The binder covers a patch of pseudoazurin from Roseitalea that is formed mostly by loops, with some help from helices. The patch offers nonpolar side chains, histidines that can form hydrogen bonds, and a lysine-bearing stretch with accessible backbone.

Target sequence: MVFEPDFLRIEPGDTVKFIATDPAHNAESILEMIPEGAETFKGKINEEIEVTFDVEGLYGIKCLPHYAMGMVMTVAVGDVTEVPQNYLEGRIPPRARERFETQLSNL

The binder is a nanobody that meets this surface with its three variable loops (CDR1, CDR2 and CDR3) and part of its framework.

Starting sequence: QVQLQESGGGLVEAGGSLRLSCLGSGLFDSLLVVGWFRQAPGKEREFVASINLSGSETNYADSVKGRFTISRDNAKNTVYLQMSSLKPEDTAVYYCAGFDEDADEVWGQGTQVTVSS

In silico complex, binder last:
Amino acid sequence: MVFEPDFLRIEPGDTVKFIATDPAHNAESILEMIPEGAETFKGKINEEIEVTFDVEGLYGIKCLPHYAMGMVMTVAVGDVTEVPQNYLEGRIPPRARERFETQLSNL
Amino acid sequence: QVQLQESGGGLVEAGGSLRLSCLGSGLFDSLLVVGWFRQAPGKEREFVASINLSGSETNYADSVKGRFTISRDNAKNTVYLQMSSLKPEDTAVYYCAGFDEDADEVWGQGTQVTVSS
């Protein structure tokens, strides 16, 4: 159970479409894992959503029902090369933390 | 407004079977996903299984695949977890949780499962 792709680098102003190819999933931002000043988003279950990312930085994204099994994604907006201090300090399920760490190796 | 109540927990010998029930009150059909989660003492809560409204999509943690089966009976407002080939490692409080269209969540109070060797 994963996002495909689970890591994406884009430019500020780019739009990402989160497509519900299988039932029972959503895409939403993790509040502690977005850049300062960025807007949060929370898609409904089974909803296709489009999100425009205007603020540079790293965005952690989860599927809420499947977060504990590691259904997470990272979007890097702009020329991000470093993980912010405290980025992974929130309450993150162990499988999701492993997935994020792998995703962040792509910076 | 939905409330969930788990039942069916208890003490069982290793190798045994147990069926957990998650009974919903209110608008149970508003829960597009229902899942089972468990938490052993001193450990973080972990995902066990999930099922969507129609039952067409089921998911299992690797640790329970082939031993546990999730099912849903919307006429009875109930989701089940059939547990077979139980191991002492399955000892935990089992919670059911539901997720509505807006991806808001509701949790039951939990039921204790203890697997003795």

Residues are numbered sequentially along each chain, without an antibody numbering scheme. All structures and effects described here are computed, and none is confirmed by experiment. Each step makes substitutions in the parent sequence, meaning the best design so far, and is judged against it.

## Step 1: E101R

Glu101 in the binder's CDR3 rests against the target's Lys44 and forms a backbone-to-backbone hydrogen bond with Ile45. With arginine here, the modelled interface improves, and E101R enters the parent sequence.

Both contacts persist. The new positive charge lies near that of Lys44, which would normally be unfavorable, so the contacts do not explain the gain.

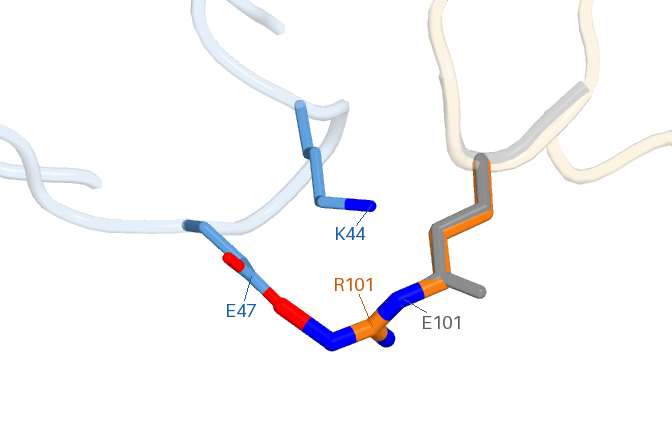
E101R near Lys44 and Glu47, with the old side chain in gray, the new one in orange and target residues in blue. The close-ups each come from a single predicted structure, whose polar contacts are dashed; only those that persist from model to model count as bonds in the text.

## Step 2: S50T, F99G and E105P

Ser50 in CDR2 hydrogen-bonds to the target's His66. In CDR3, Phe99 covers the target's Leu64 and Pro65, while Glu105 grazes Leu64. The combination is predicted to be severely damaging and is discarded.

No reliable binding arrangement emerges. Glycine removes a nonpolar side chain, proline constrains the backbone and threonine adds bulk, but their effects cannot be separated.

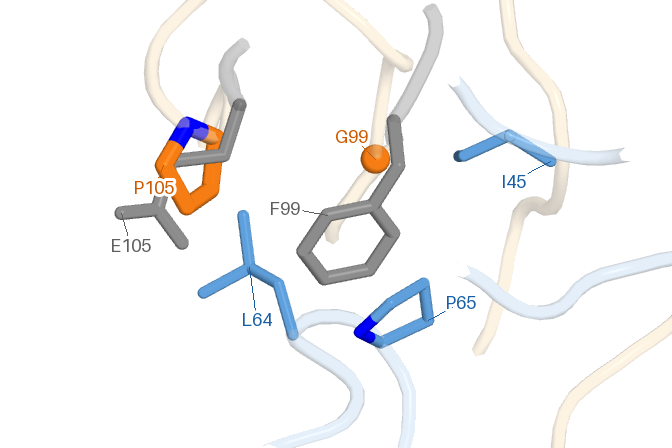
F99G and E105P, laid onto the parent's pose, with target Ile45, Leu64 and Pro65.

## Step 3: F99I

The binder's Phe99, lying on the target's Leu64 and Pro65, now changes alone. The predicted effect is positive, and isoleucine is carried forward.

Ile99 keeps both partners and also reaches Ile45, suggesting that its branched shape suits this nonpolar surface. Elsewhere, binder Glu57 gains a hydrogen bond to His66, Ala103 meets Ile45 and Glu105 meets Leu64. Binder Val33, Phe37 and Phe47 lose contact with Ala24, Ala68 and His66, respectively.

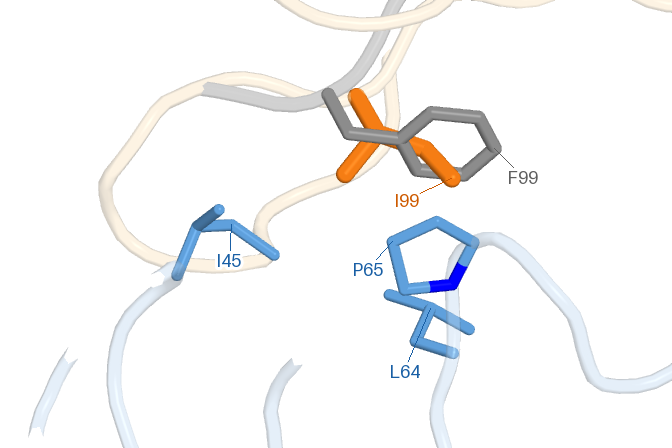
F99I with target Ile45, Leu64 and Pro65.

## Step 4: L32A, E57T and N59Q

Leu32 in CDR1 touches the target's Ile45. In CDR2, Glu57 contacts the target's Met1 and hydrogen-bonds to His66, and Asn59 lies against Met69. The modelled interaction gets much weaker, so the parent sequence stands.

Ala32 still meets Ile45 and Gln59 touches Met1 and Met69, but Thr57 only brushes Met1 and lacks the hydrogen bond. That loss or the smaller side chain at 32 may contribute, though neither is isolated.

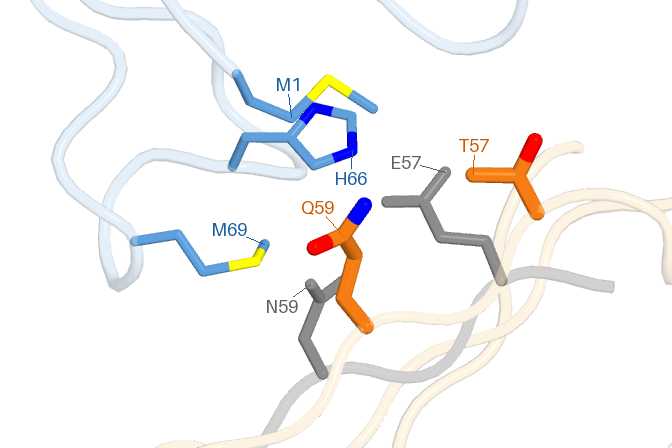
N59Q and E57T with target Met1, His66 and Met69.

## Step 5: L32W, N59Y and I99Y

Aromatic residues replace binder Leu32, which touches Ile45, binder Asn59, which touches Met69, and binder Ile99, which spans Ile45, Leu64 and Pro65. Together they are predicted to be advantageous, and all are kept.

Trp32 lies on the target's Ile45 and Asn46, and Tyr99 on Leu64 and Pro65. Tyr59 settles against Met1, His25 and His66, hydrogen-bonding to His25 and the backbone of Pro23. Binder Val33 and Phe37 regain packing, while Glu57 loses its bond to His66 and Glu105 leaves Leu64. The rings plausibly fill the interface better, but the credit belongs to the set.

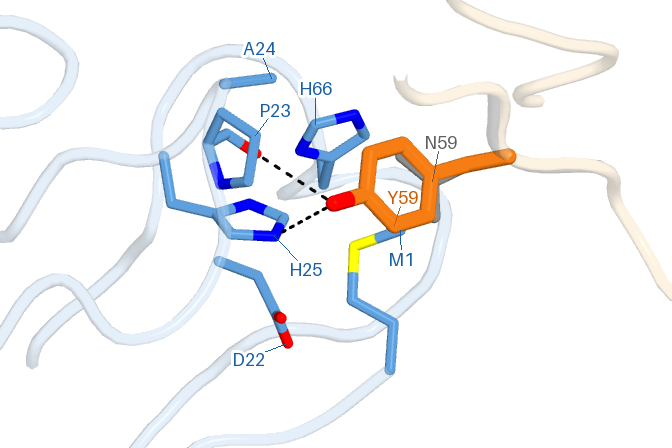
N59Y, with the old binder laid onto the new pose, among target Met1, Asp22, Pro23, Ala24, His25 and His66.

## Step 6: D102G

Asp102 in CDR3 forms a salt bridge with the target's Lys44. On changing it to glycine, the modelled interface deteriorates sharply, and aspartate stays.

Gly102 makes only glancing contact with the target's Lys42, the binder shifts, and its Phe37 leaves Ala68. Removing a negative charge near the lysines while loosening the loop is a likely cause.

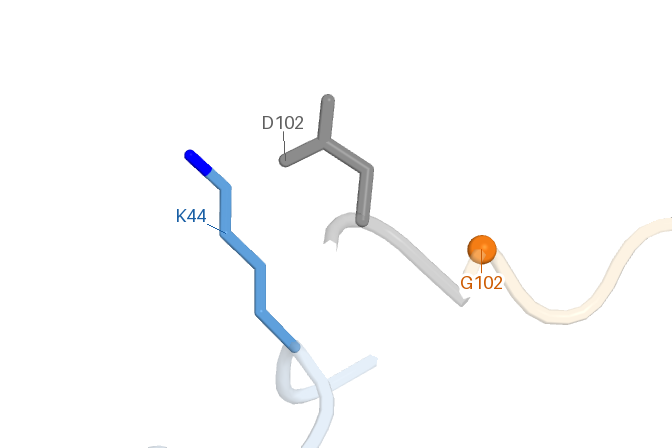
D102G beside target Lys44.

## Step 7: Y59L

Binder Tyr59 contacts the target's Met1, His25 and His66, with hydrogen bonds to His25 and Pro23. Leucine is predicted to be tolerated but brings no clear gain, so tyrosine remains.

Leu59 fits against Met1, His66 and Met69 without those hydrogen bonds. Nonpolar packing may therefore be enough at this position.

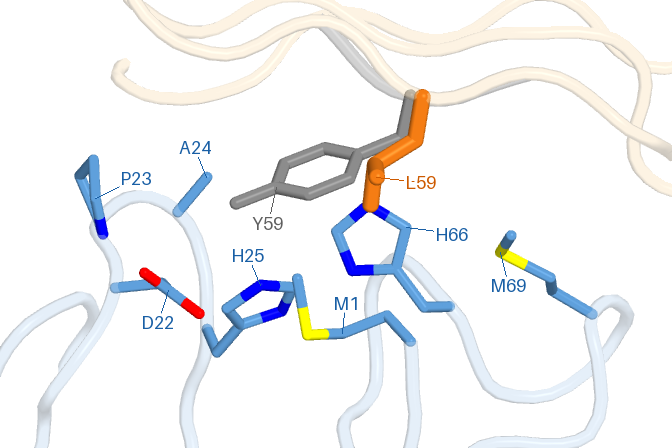
Y59L among target Met1, Pro23, His25, His66, Met69 and their neighbors.

## Step 8: D100I

Asp100 in CDR3 has only marginal contact with the target's Ile45. The predicted effect of isoleucine is strongly negative, and the substitution is dropped.

The variant cannot be placed on the target with confidence. Direct contacts do not explain this, although aspartate may help CDR3 hold its shape.

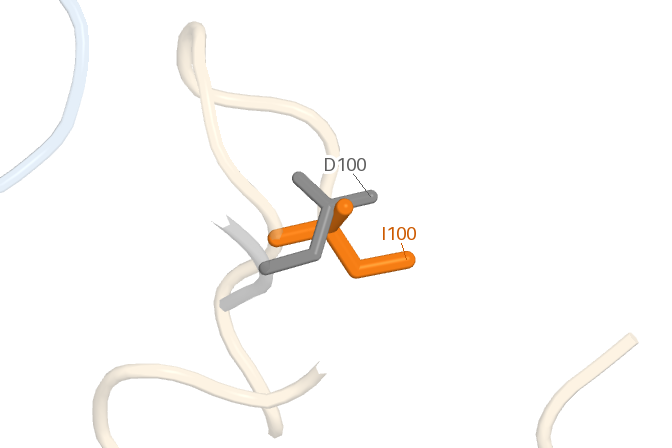
D100I laid onto the parent's pose, with no target residue close enough to draw.

## Step 9: R101L

The binder's Arg101 lies along the target's Lys44 and pairs its backbone with that of Ile45. Leucine makes the modelled interaction far weaker and is not adopted.

Leu101 retains both contacts and removes the pairing of like charges, so the contacts leave the loss unexplained. The position may prefer a long side chain with a polar tip.

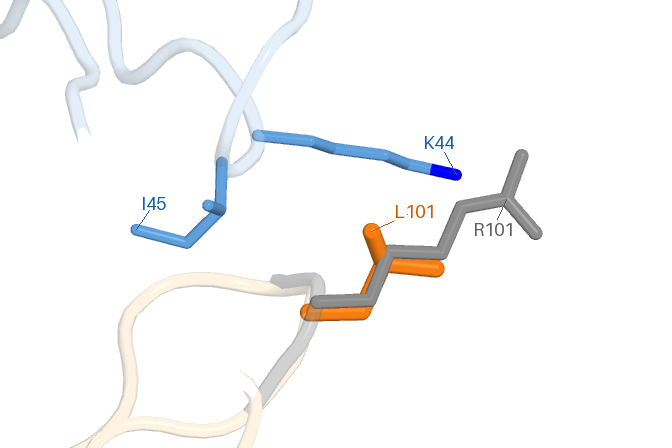
R101L with target Lys44 and Ile45.

## Step 10: S50H

Ser50, the binder's hydrogen-bond partner for the target's His66, becomes histidine. This is predicted to be very harmful, and the parent sequence keeps serine.

The prediction gives no dependable placement of the binder. A ring may simply be too large for the space that serine occupies.

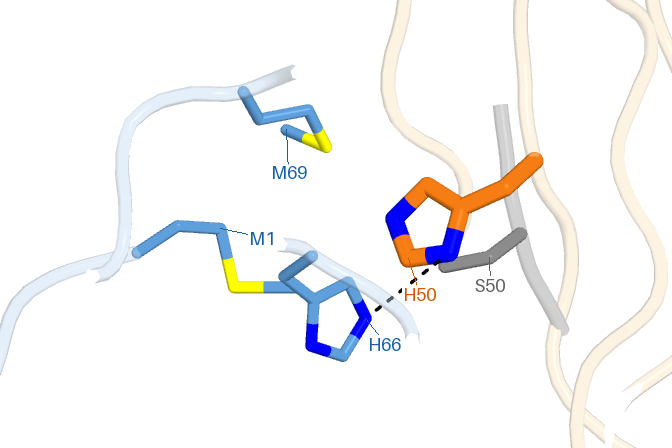
S50H with target Met1, His66 and Met69.

## Step 11: D102E

Binder Asp102, salt-bridged to the target's Lys44, is lengthened by one carbon. The modelled interface is essentially unchanged, and aspartate is retained.

Glu102 only skims Lys42 and Lys44. Set beside the glycine result, this suggests that an acidic side chain in the area matters more than one precise salt bridge.

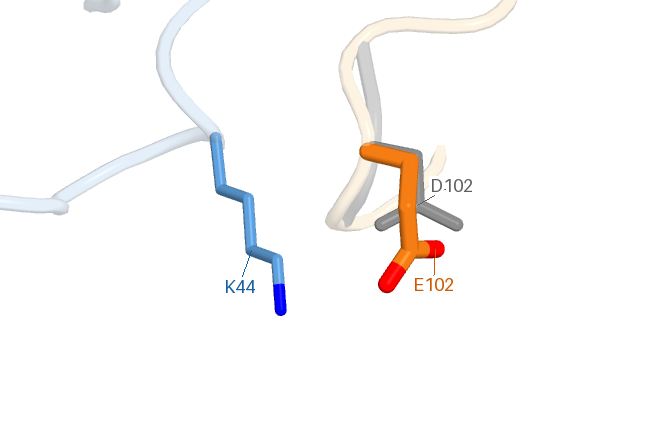
D102E beside target Lys44.

## Step 12: E57T

Glu57 in CDR2 now rests on the target's Pro23. Threonine is predicted to be helpful and joins the parent sequence.

Thr57 touches the same proline, so the contacts offer no clear reason. This substitution also appears in the unfavorable set of step 4, but there it has different neighbors and replaces a glutamate bonded to His66. A group's outcome need not apply to each member.

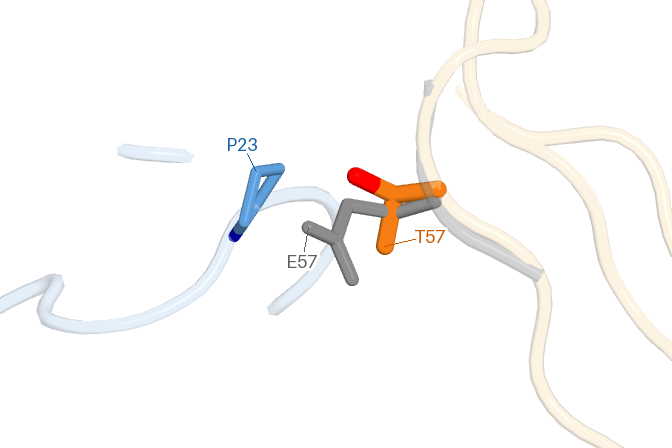
E57T beside target Pro23.

## Step 13: R101D

Aspartate replaces binder Arg101, which flanks the target's Lys44 and bonds to the Ile45 backbone. The modelled interface deteriorates greatly, leaving arginine in place.

Asp101 keeps the backbone bond but loses the packing against Lys44. Contacts of binder Trp32, Val33 and Tyr59 rearrange, and binder Glu44 leaves the target's Pro94. Aspartate may be too short here, despite a charge that complements lysine.

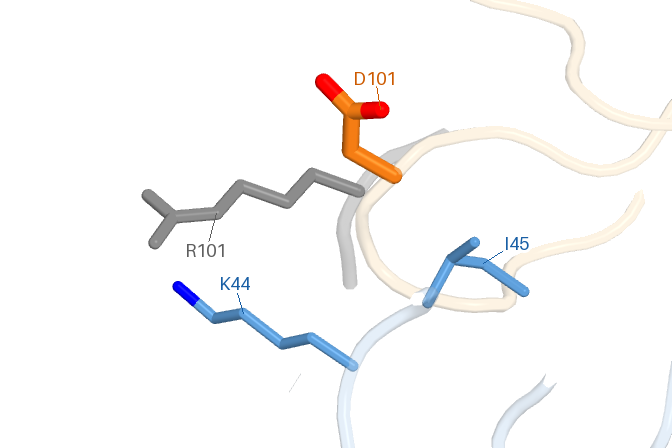
R101D with target Lys44 and Ile45.

## Step 14: S50D, Y59F and Y99V

In the binder, Ser50 hydrogen-bonds to the target's His66, Tyr59 does so to His25 and Pro23, and Tyr99 covers Leu64 and Pro65. With all three replaced, the modelled interaction gets weaker, and none of the substitutions is kept.

Asp50 still bonds to His66 and presses against it, while Phe59 keeps the ring contacts without the hydrogen bonds. Val99 touches Ile45 instead of Leu64 and Pro65, although binder Glu105 reaches Leu64. Binder Phe37 and Phe47 both leave Ala68, and Val33 leaves Ile45. Reduced nonpolar coverage may be responsible, but no single substitution can be blamed.

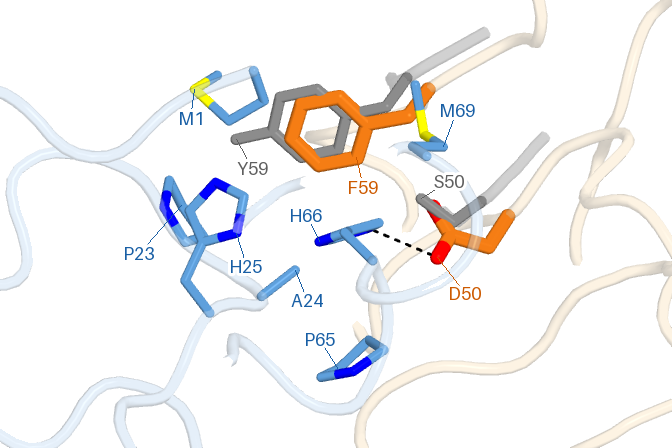
Y59F and S50D with target Met1, Pro23, Ala24, His25, Pro65, His66 and Met69.

## Step 15: D102E

Glutamate again replaces binder Asp102, the salt-bridge partner of the target's Lys44, now with Thr57 present. It is predicted to be harmless, with no real benefit, and is not carried forward.

This time Glu102 lies against Lys44 and keeps the salt bridge. Either acid appears to serve.

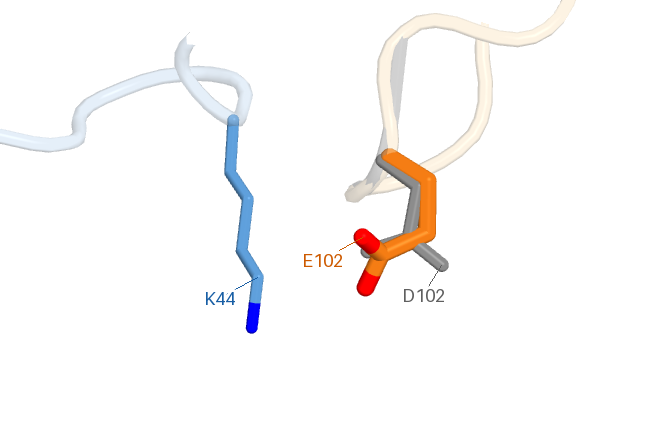
D102E next to target Lys44.

## Step 16: D29N

Asp29 in CDR1 has no consistent contact with the target. The predicted effect of asparagine is neutral, so the parent sequence is unchanged.

Asn29 likewise finds no steady partner, which probably explains why removing the charge matters so little.

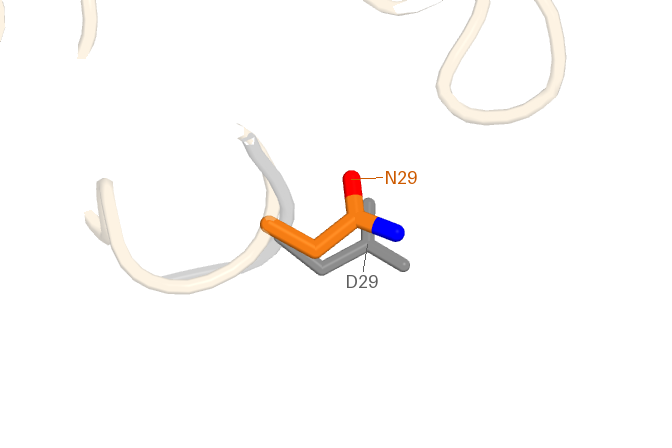
D29N, with no target residue near enough to draw.

## What the predictions favor

The best design is the one from step 12. It carries L32W, E57T, N59Y, F99Y and E101R, and its modelled interface is confidently predicted and far better than the starting one.

Final sequence: QVQLQESGGGLVEAGGSLRLSCLGSGLFDSLWVVGWFRQAPGKEREFVASINLSGSTTYYADSVKGRFTISRDNAKNTVYLQMSSLKPEDTAVYYCAGYDRDADEVWGQGTQVTVSS

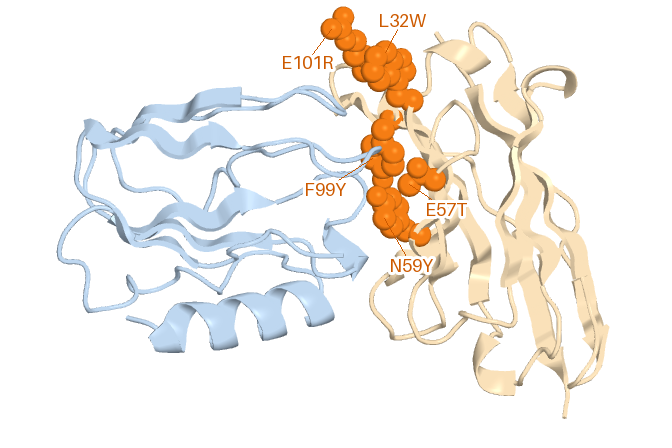
The final complex, with the target in pale blue, the binder in pale orange and side chains that differ from the start as orange spheres.

Along the target's lysine-bearing loop, the predictions favor a CDR3 with backbone hydrogen bonds from position 101 to Ile45 and from 103 to Lys42. Either acid suits 102 near Lys44, and Asp104 pairs with Lys42. Arginine is the best residue tried at 101, despite its charge.

On the nonpolar surface, they favor substantial side chains: isoleucine or tyrosine at binder position 99 over Leu64 and Pro65, and tyrosine or leucine at 59 near Met1 and His66. Trp32 covers Ile45, though it and Tyr99 are supported only as part of a group. Small, polar Ser50 suits the target's His66, and Thr57 suits Pro23. In the unaltered framework, Phe37 and Phe47 cover the target's Ala68 region, and Glu44 forms a salt bridge with Arg91.

The predictions argue against histidine at binder position 50, leucine or aspartate at 101, and glycine at 102. Shrinking 99 to glycine or valine is suspect, though seen only in combinations. Isoleucine at 100 is also disfavored, even though the aspartate it replaces hardly reaches the target.